# A Nanobody on a Flavodoxin-Like Protein: Reading an Interface One Replacement at a Time

The target was a flavodoxin-like domain-containing protein from the bacterium Pseudoramibacter alactolyticus; the sequence may be one domain of it. Proteins with this fold commonly bind a flavin cofactor.

Target sequence: MSVIALYISSVTGNTRQVADAIRKDLFPAYEVIVCDSRSPAAYPKADLCLLCFWCRRATLDPNSQKVLHLYRRQPFLAIGTMGGHPNSAYGERVRENVRQAVDANNRCQGIFLCRGKIPEARTEYRRALPKDHRLYLDDAGYARHLSSRSHPDAADLTHAVAFVRNALRRLDL

The binder was a nanobody, a single antibody domain that usually reaches its target through three loops, CDR1, CDR2 and CDR3. Residues are numbered sequentially along each chain shown, not by an antibody scheme.

Starting binder sequence: DVQLQASGGGSVQAGGSLRLSCVASQNISRFQLMGWYRQVPGSQRERVALIQSDMIDDAGSVEGRFTISRDNAKNSIYLQMNNLKPEDSAVYYCRAYLRDFYWGQGTQVTVSS

Co-folded model of the target and the binder:
């Protein structure tokens, strides 16, 4: 019986939606232990860790980064949500940074990215800043925030589930 | 630490029924995973039924003859075993997860033809 540790770092619910779709799909074939990345005081032995993260500064959020220090030579899948487009130069940079972060002490078995909703409060905060502020949200950024509102959508969840199924098959788990 | 106490085993004629119980030393609403496993001497433990959060799998195992249930007020899970057959003879274990995996001590089920 394969045991999967499902680590979730979610502030606004984007990452949790993706993780929940994966968890439900893995039942009942796998024993899945859900772990909150904010409180990793005890961590399970697992055949595979699923690290569900949100992107911050082109890499894993800080709590997801901490999970990587709890394991050595552990197989990981990284499953991330981001406000920007996964199939962009920025998305490629995120994939490269996440792979390097996982491979530092562990074994990256794959990286999946999809869009997630950028919270309205963050949009409002940045839009209200002076135009010369480094965090000011210009019209292009504002449009990007608005287009994020429907994500993660049903196709995103389907693709995340398929990504995990394909990886488990490849790993013979 | 978590302690799991399995009980309710015994000897029964083929076609009979038994109900196994597993009492936990902690509030079972905290457990992410609870299940029943069985082992015949010389074999690996096999899963019989599983609860993961609000998801239950017992319908496909043992030809639908076994049902897992939970009673949060009694900190217990149960395995209702109906239409028992000699091949169901085994030691039955409960297993749970709360920050680590725990096994109960087994309870013997013996089904005579």
């Amino acid at each position: 019986m394969s045991v999967i540790a499902l680590y979730i770092s979610s502030v606004t619910g984007n990452t949790r939606q993706v993780a929940d779709a994966i968890r439900k799909d893995l039942f009942p074939a796998y024993e899945v232990i859900v772990c909150d990345s904010r409180s990793p005081a005890a961590y399970p032995k697992a055949d595979l860790c699923l690290l569900c993260f949100w992107c911050r500064r082109a890499t894993l959020d800080p709590n997801s980064q901490k999970v990587l220090h709890l394991y050595r030579r552990q197989p990981f899948l990284a499953i991330g949500t981001m406000g920007g487009h996964p199939n962009s130069a920025y998305g490629e940079r995120v994939r490269e940074n996440v792979r390097q972060a996982v491979d530092a002490n562990n074994r990256c078995q794959g990286i999946f990215l999809c869009r997630g909703k950028i919270p309205e409060a963050r949009t409002e905060y940045r839009r209200a800043l002076p135009k010369d502020h480094r965090l000011y949200l210009d019209d292009a950024g504002y449009a990007r925030h608005l287009s994020s509102r429907s994500h993660p959508d049903a196709a995103d969840l389907t693709h995340a589930v398929a990504f995990v199924r394909n990886a488990l098959r490849r790993l013979d788990l | 630490d978590v302690q799991l106490q399995a009980s309710g085993g015994g000897s029964v004629q083929a076609g009979g029924s038994l109900r196994l119980s597993c009492v936990a030393s902690q509030n079972i609403s905290r457990f992410q995973l609870m299940g029943w496993y069985r082992q015949v001497p010389g074999s690996q433990r096999e899963r019989v039924a599983l609860i993961q959060s609000d998801m239950i799998d017992d319908a496909g195992s043992v030809e639908g003859r076994f049902t897992i249930s939970r009673d949060n007020a009694k900190n217990s899970i149960y395995l209702q075993m109906n239409n028992l057959k000699p091949e169901d003879s085994a030691v039955y274990y409960c297993r749970a997860y709360l920050r680590d995996f725990y096994w109960g001590q087994g309870t013997q089920v013996t089904v005579s033809s």

Every structure and every binding outcome below was computed by a prediction model; none was measured in a laboratory.

The site on the target combined several surfaces. A strand, Glu31 to Val34, offered an acidic side chain, nonpolar side chains and backbone for hydrogen bonding. Beside it lay a greasy loop patch, Phe27 and Pro28, and a basic helix end, Arg23 and Lys24. Val3, Ala42, Tyr43 and Pro44 completed the surroundings.

In the starting model, binder CDR1 and CDR2 lay along the strand and the Phe27 patch, while CDR3 supplied Arg95, paired with target Glu31, and the aromatics Tyr97 and Phe101. Below, "the template" is the best design so far, and each new design is compared with it.

## 1. Gln52 to Asn, with Asp57 to Tyr

Both replacements were in CDR2. Gln52 packed against target Phe27 and Val32 and hydrogen-bonded to the backbone of Val32; Asp57 lay against target Phe27 and Pro28. With Gln52 to Asn and Asp57 to Tyr, the overall complex was predicted to be far more loosely bound, so the template stayed. The model found no dependable placement for the new side chains. Both replacements look chemically reasonable here, and the contacts do not explain the drop.

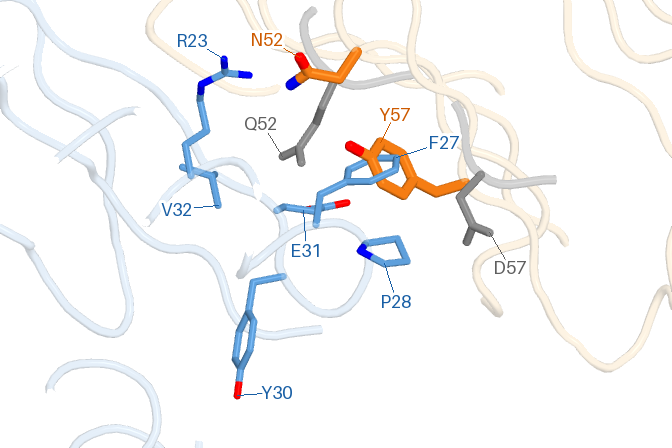
Gln52 to Asn and Asp57 to Tyr laid onto the earlier design's pose, with old side chains gray, new ones orange and target residues, including Phe27, Pro28 and Val32, blue. The close-ups each come from a single predicted structure, whose polar contacts are dashed; the text counts only contacts that most of the models share.

## 2. Gln32 to Arg, with Leu33 to Asn

These CDR1 neighbors both faced the target strand. Gln32 packed on target Val34 and hydrogen-bonded to its backbone, while Leu33 rested on target Glu31. With Gln32 to Arg and Leu33 to Asn in place, predicted binding to the target was much weaker than for the template, which was kept. No trustworthy pose emerged. Arg32 probably brought too much length and charge to a spot beside nonpolar Val34, though Asn33 may share the blame.

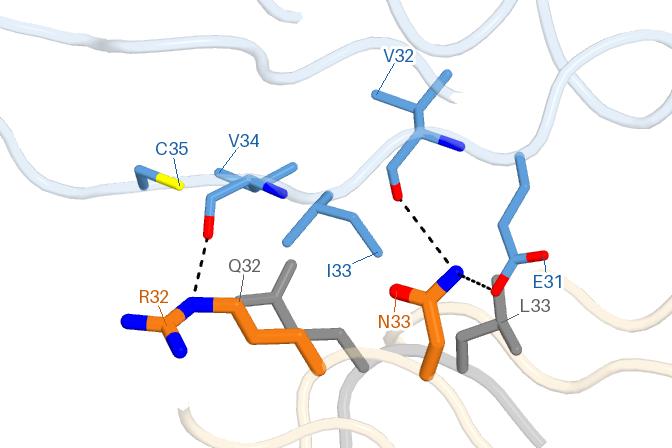
Gln32 to Arg and Leu33 to Asn beside target residues Glu31 to Cys35.

## 3. Leu50 to Val, with Arg95 to Gly

Leu50, in CDR2, packed on target Phe27. Arg95, in CDR3, formed a salt bridge with target Glu31. Predicted binding by the Leu50 to Val, Arg95 to Gly variant trailed that of the template by a wide margin, and the template went forward unchanged. The new complex could not be modelled with confidence. Gly has no side chain to pair with Glu31, which is a likely reason, but the shorter Val50 was never tested alone.

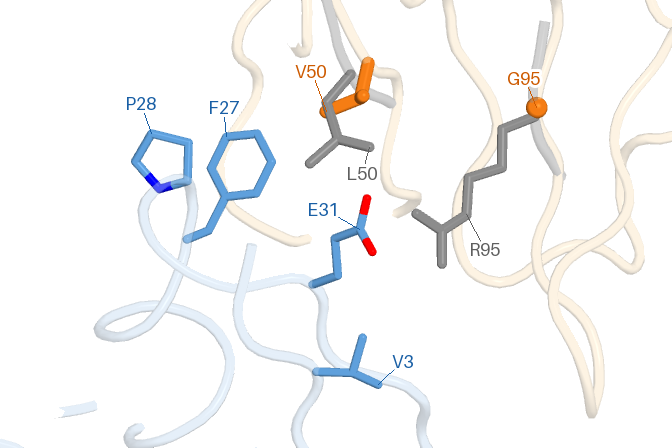
Leu50 to Val and Arg95 to Gly laid onto the earlier design's pose, near target Phe27 and Glu31.

## 4. Asp54 to Arg, Ile56 to Asp and Arg95 to Leu

In CDR2, Asp54 only grazed target Arg23, and Ile56 had a similarly light touch on target Phe27. Arg95 in CDR3 again held its salt bridge to target Glu31. Versus the template, the variant with Asp54 to Arg, Ile56 to Asp and Arg95 to Leu was predicted to be much the weaker binder, and it was set aside. Its pose was unresolved. The charges probably explain much of this: Leu95 cannot pair with Glu31, and Arg54 would sit near a target residue of like charge.

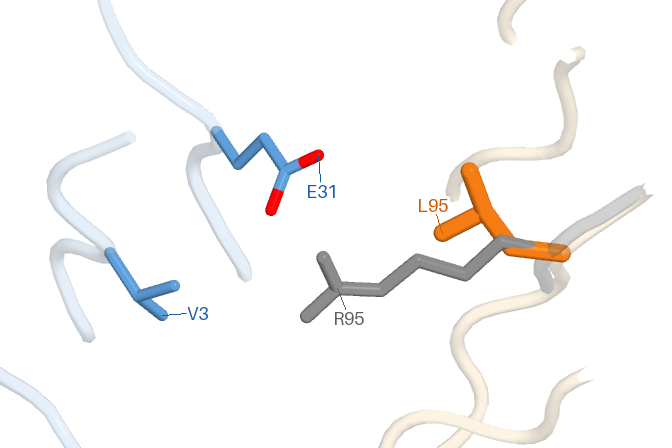
Arg95 to Leu laid onto the earlier design's pose, beside target Val3 and Glu31.

## 5. Gln52 to Trp, with Phe101 to Gln

Gln52 packed on target Phe27 and Val32 and hydrogen-bonded to the backbone of Val32. Phe101, in CDR3, packed on target Val3 and Ile33. The predicted change in binding for Gln52 to Trp with Phe101 to Gln was a large decrease, and the template remained in use. Neither new side chain could be placed reliably. Gln101 probably suited the nonpolar surroundings of Val3 and Ile33 poorly, while the effect of the bulky Trp52 cannot be separated.

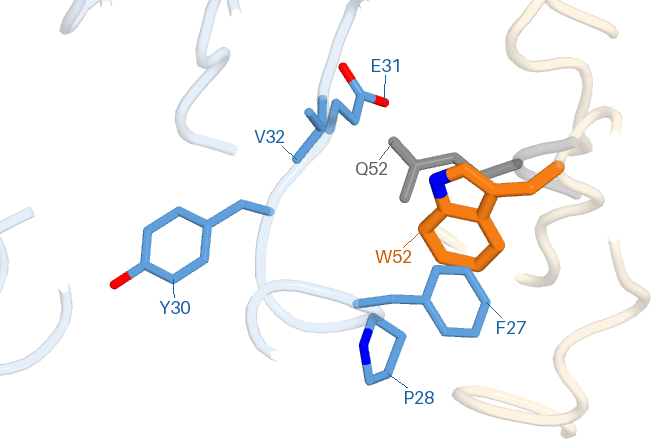
Gln52 to Trp laid onto the earlier design's pose, near target Phe27, Glu31 and Val32.

## 6. Met55 to Phe, with Tyr97 to Asp

Met55, in CDR2, packed against target Arg23, Lys24 and Phe27. Tyr97, in CDR3, covered target Ile33 and Pro44. With Met55 to Phe and Tyr97 to Asp, the overall complex was predicted to be much more loosely bound, so neither replacement was kept. The modelled interface was not reliable enough to read. The likelier culprit is Asp97, which would put a negative charge where Ile33 and Pro44 offer nonpolar surface.

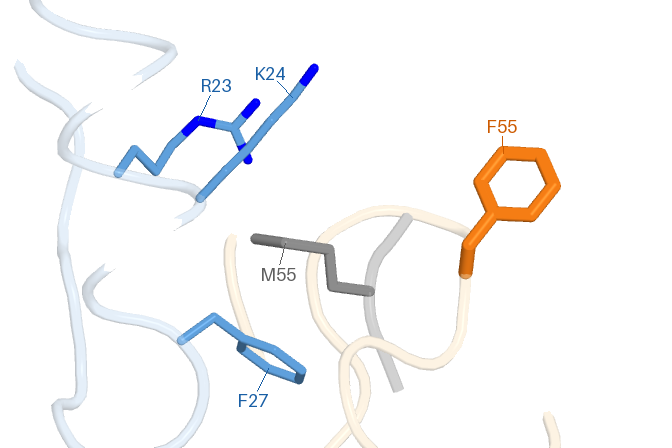
Met55 to Phe laid onto the earlier design's pose, near target Arg23, Lys24 and Phe27.

## 7. Gln32 to Trp, with Tyr97 to Leu

Gln32 still packed on target Val34 and hydrogen-bonded to its backbone, and Tyr97 still packed on target Ile33 and Pro44. With Gln32 to Trp and Tyr97 to Leu in place, predicted binding to the target was much weaker than for the template, which carried on. No settled pose was found. Trp is far larger than Gln and may have crowded the strand; Leu97, though nonpolar, gave up an aromatic ring.

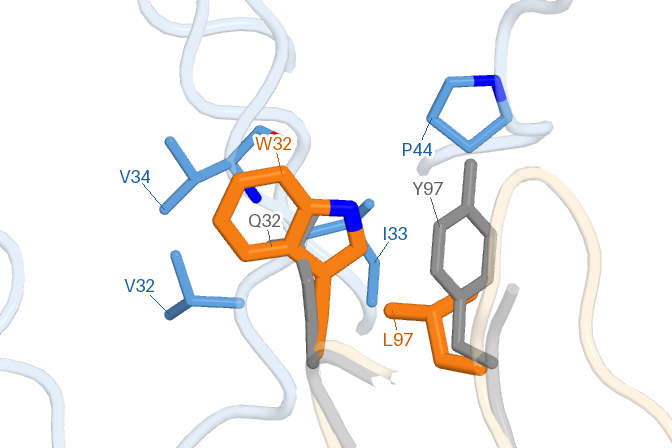
Gln32 to Trp and Tyr97 to Leu laid onto the earlier design's pose, near target Ile33, Val34 and Pro44.

## 8. Gln52 to Asn, Met55 to Leu and Arg99 to Tyr

Gln52 and Met55 had the CDR2 contacts already described, with target Phe27 common to both. Arg99, in CDR3, merely brushed target Ala42. Predicted binding by the variant with Gln52 to Asn, Met55 to Leu and Arg99 to Tyr surpassed that of the template, and it became the new template. Asn52 kept its packing on Phe27 and its hydrogen bond to the Val32 backbone. Leu55 packed on Lys24 and Phe27, and Tyr99 now packed on Ala42, although binder Phe101 lost Ile33. The fuller Tyr99 contact may have helped, but the three effects cannot be separated.

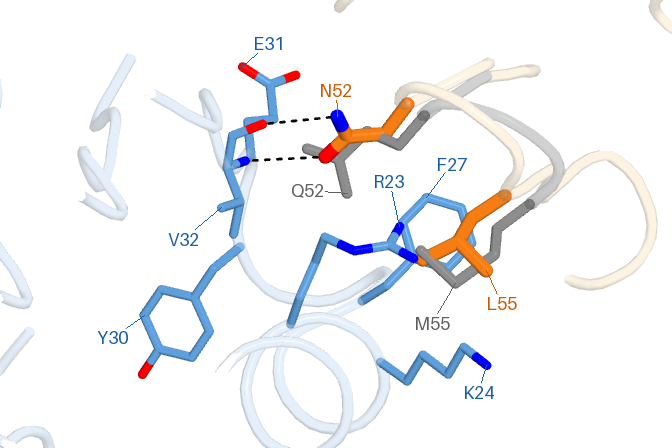
Gln52 to Asn and Met55 to Leu near target Lys24, Phe27 and Val32.

## 9. Phe31 to Met, with Ser53 to Gly

Phe31, in CDR1, had no lasting contact with the target. Ser53, in CDR2, came only marginally close to target Arg23. Versus the template, the Phe31 to Met, Ser53 to Gly variant was predicted to be the stronger binder, and both replacements were carried forward. Neither Met31 nor Gly53 touched the target consistently, so the contacts do not account for the gain.

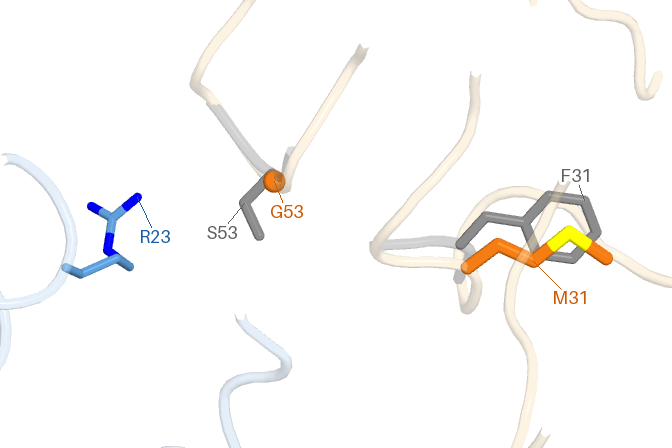
Ser53 to Gly and Phe31 to Met, with target Arg23.

## 10. Met34 to Ile, with Asp57 to Tyr

Met34, in CDR1, made no stable target contact, while Asp57 packed on target Phe27 and Pro28. The predicted change in binding for Met34 to Ile with Asp57 to Tyr was an increase, and this design became the template. Ile34 stayed off the target. Tyr57 touched the same two residues as Asp57 had, and an aromatic ring probably suits that greasy patch better than an acid. Binder Phe101 also regained target Ile33, while a salt bridge from binder Arg47 to target Glu31 disappeared. Asn52 and Tyr57, which fared badly together in the first design, now sat side by side in a changed background.

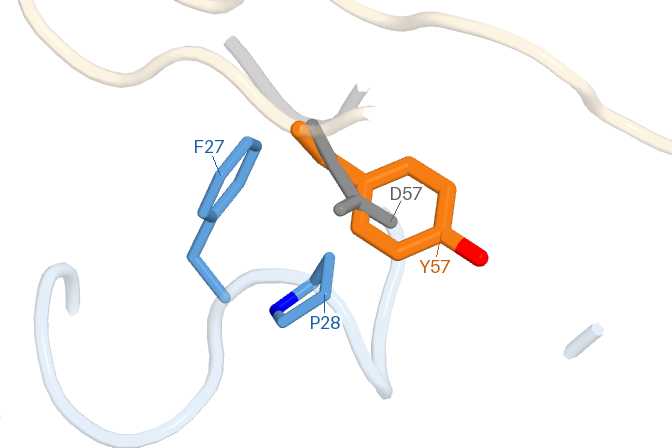
Asp57 to Tyr against target Phe27 and Pro28.

## 11. Gln32 to Tyr, with Asn52 to Tyr

Gln32 now packed on target Ile33 and Val34 and hydrogen-bonded to the Val34 backbone. Asn52 packed on target Phe27 and hydrogen-bonded to the backbone of Val32. With Gln32 to Tyr and Asn52 to Tyr, the overall complex was predicted to be far more loosely bound, and the template was retained. The pose was too uncertain to interpret. Two larger side chains along the same strand may have crowded it.

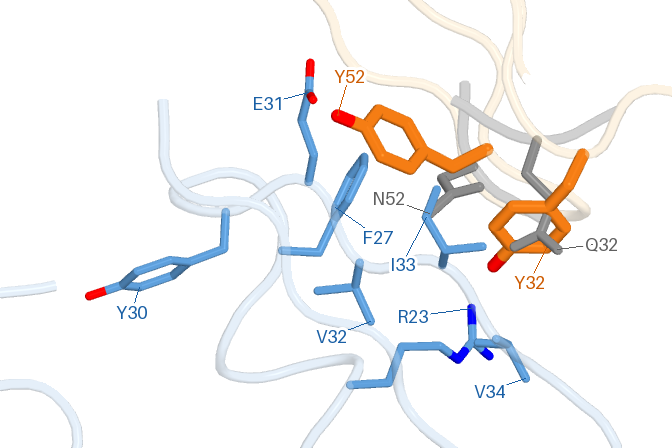
Asn52 to Tyr and Gln32 to Tyr near target Phe27, Val32 and Val34.

## 12. Leu33 to Met, Ile56 to Leu and Tyr57 to Arg

Leu33 packed on target Glu31 and Ile33, Ile56 skimmed target Phe27, and Tyr57 packed on Phe27 and Pro28. With Leu33 to Met, Ile56 to Leu and Tyr57 to Arg in place, predicted binding to the target was much weaker than for the template, which stood. The model did not commit to an arrangement. The most drastic change was at 57, where a charged chain replaced a ring against a nonpolar patch, a probable but unisolated cause.

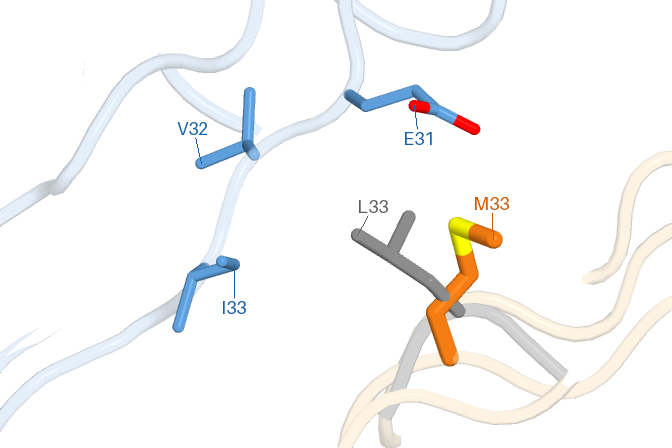
Leu33 to Met laid onto the earlier design's pose, beside target Glu31, Val32 and Ile33.

## 13. Leu33 to Phe, Leu55 to Trp and Tyr57 to Met

Leu33 packed on target Glu31 and Ile33, Leu55 on target Lys24 and Phe27, and Tyr57 on target Phe27 and Pro28. Predicted binding by the variant with Leu33 to Phe, Leu55 to Trp and Tyr57 to Met trailed that of the template by a large margin, and nothing was carried over. Its contacts could not be assigned confidently. Phe33 and Trp55 are both bulkier than Leu, so crowding is a reasonable guess.

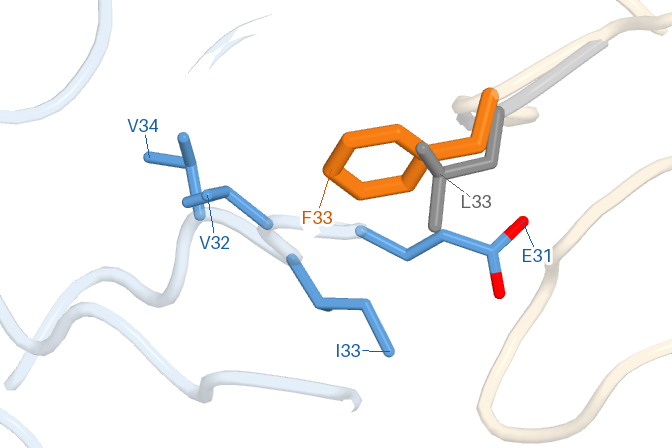
Leu33 to Phe laid onto the earlier design's pose, near target Glu31 and Ile33.

## 14. Leu33 to Lys, with Tyr57 to Phe

Leu33 and Tyr57 had the same contacts as before, on the strand and the Phe27 patch respectively. Versus the template, the Leu33 to Lys, Tyr57 to Phe variant was predicted to be much the weaker binder, and the template was left alone. No convincing pose was available. Lys33 might have been expected to pair with acidic target Glu31, and Phe57 lacks only a hydroxyl, so the contacts leave this result unexplained.

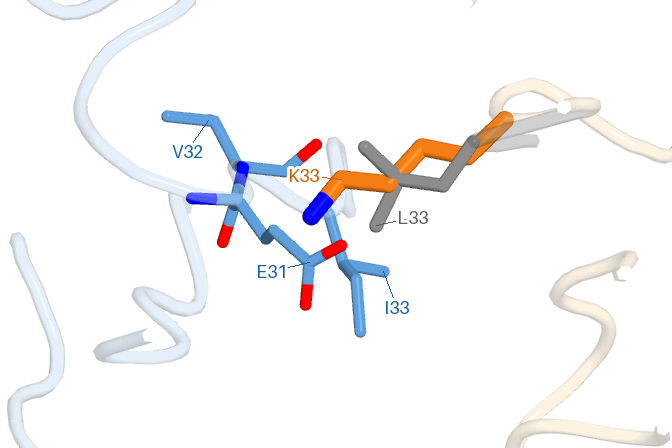
Leu33 to Lys laid onto the earlier design's pose, beside target Glu31, Val32 and Ile33.

## 15. Leu55 to Tyr, with Tyr57 to Trp

Leu55 packed on target Lys24 and Phe27, next to Tyr57 on target Phe27 and Pro28. The predicted change in binding for Leu55 to Tyr with Tyr57 to Trp was a large decrease, so the template held its place. The placement of both rings remained unclear. Each new side chain was larger than the old one, and together they may have overfilled the space around Phe27.

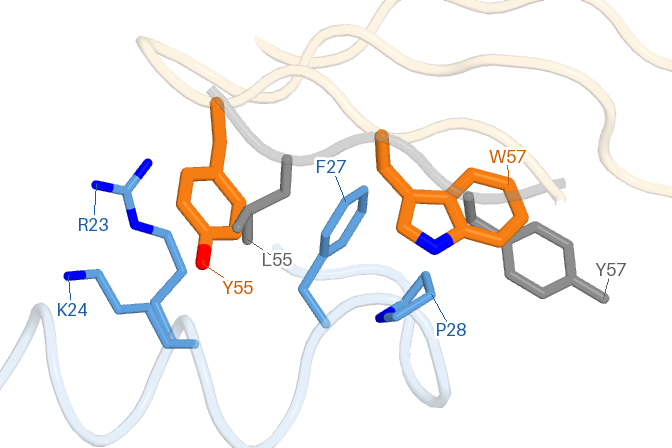
Leu55 to Tyr and Tyr57 to Trp near target Lys24, Phe27 and Pro28.

## 16. Ile28 to Val, with Arg30 to Ser

Both CDR1 residues sat away from the target, with no stable contact. With Ile28 to Val and Arg30 to Ser, the overall complex was predicted to be more loosely bound, a plain loss but not a collapse, and the template was kept. Val28 and Ser30 did not touch the target either. Elsewhere, binder Tyr97 lost Pro44 and Phe101 lost Ile33, while Arg47 regained its salt bridge to Glu31. The lost nonpolar contacts may matter, but how these distant replacements caused them is unclear.

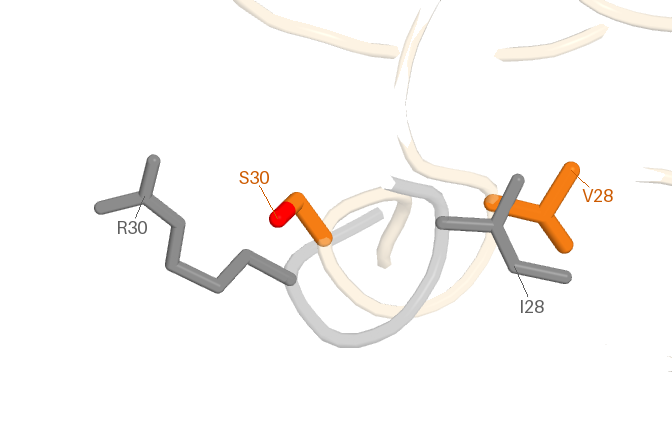
Ile28 to Val and Arg30 to Ser, with no target residue close enough to be drawn.

## 17. Leu33 to Asp, with Phe101 to Tyr

Leu33 packed on target Glu31 and Ile33, and Phe101 on target Val3 and Ile33. With Leu33 to Asp and Phe101 to Tyr in place, predicted binding to the target was much weaker than for the template, which was not replaced. The binder shifted on the surface. Asp33 ended up near Glu31, Tyr101 had only slight contact with Glu31 and Ile33, and binder Tyr37 lost its hydrogen bond to Glu31. Repulsion between two acids is the likeliest reason, although Tyr101 changed too.

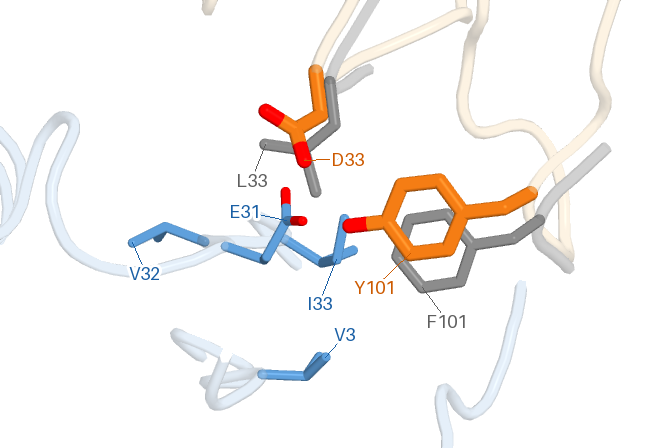
Leu33 to Asp and Phe101 to Tyr near target Val3, Glu31 and Ile33.

## 18. Asn52 to Tyr, with Tyr57 to Phe

Asn52 packed on target Phe27 and hydrogen-bonded to the Val32 backbone, and Tyr57 packed on target Phe27 and Pro28. Predicted binding by the Asn52 to Tyr, Tyr57 to Phe variant trailed that of the template by a wide margin, so the template remained. Yet Tyr52 kept the hydrogen bond and touched Arg23, Phe27 and Val32, and Phe57 kept both of its partners. In CDR3, however, Tyr97 lost Pro44, and Phe101 moved from Ile33 to Glu31. Losing that nonpolar packing may have outweighed the local gain.

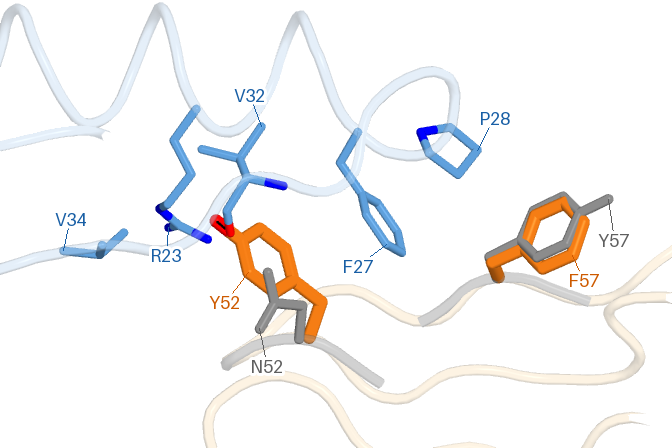
Asn52 to Tyr and Tyr57 to Phe near target Arg23, Phe27, Pro28 and Val32.

## The best design

The best design overall was the tenth, predicted to bind far better than the starting nanobody. It combined Phe31 to Met, Met34 to Ile, Gln52 to Asn, Ser53 to Gly, Met55 to Leu, Asp57 to Tyr and Arg99 to Tyr.

Final binder sequence: DVQLQASGGGSVQAGGSLRLSCVASQNISRMQLIGWYRQVPGSQRERVALINGDLIYDAGSVEGRFTISRDNAKNSIYLQMNNLKPEDSAVYYCRAYLYDFYWGQGTQVTVSS

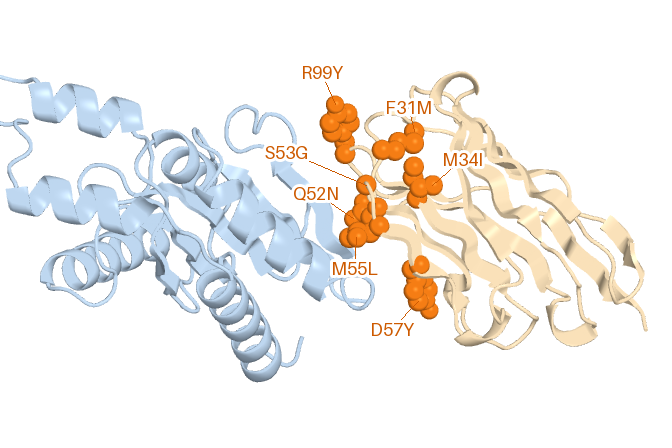
The whole final complex, with the target pale blue, the binder pale orange and the side chains that differ from the start shown as orange spheres.

## What this target wants from a binder

Against the target strand, the predictions favored Gln32, which packed on Ile33 and Val34 and hydrogen-bonded to the Val34 backbone, and Leu33, a mid-sized nonpolar residue. Larger side chains at 32 fared badly, as did polar, charged or other nonpolar ones at 33, though always alongside other replacements. Asn52 paired a compact side chain with a hydrogen bond to the Val32 backbone; Tyr52 kept that bond, yet its designs still fell.

Around Phe27, the predictions favored Leu50, Leu55 and Tyr57. Aromatic replacements at 55 appeared only in losing designs, and no substitute for Tyr57 held up, even the closely similar Phe. Asp54 suited basic Arg23, with which it formed a salt bridge in the final model.

In CDR3, the predictions favored Arg95 opposite acidic Glu31, Tyr97 on Ile33 and Pro44, Tyr99 on Ala42, and Phe101 on Val3 and Ile33. What to avoid is an acid near Glu31, a lost positive charge at 95, and polar or charged groups against the nonpolar patches. Because replacements always came in groups, these are leanings rather than proofs, and residues away from the target still mattered in ways the contacts do not explain.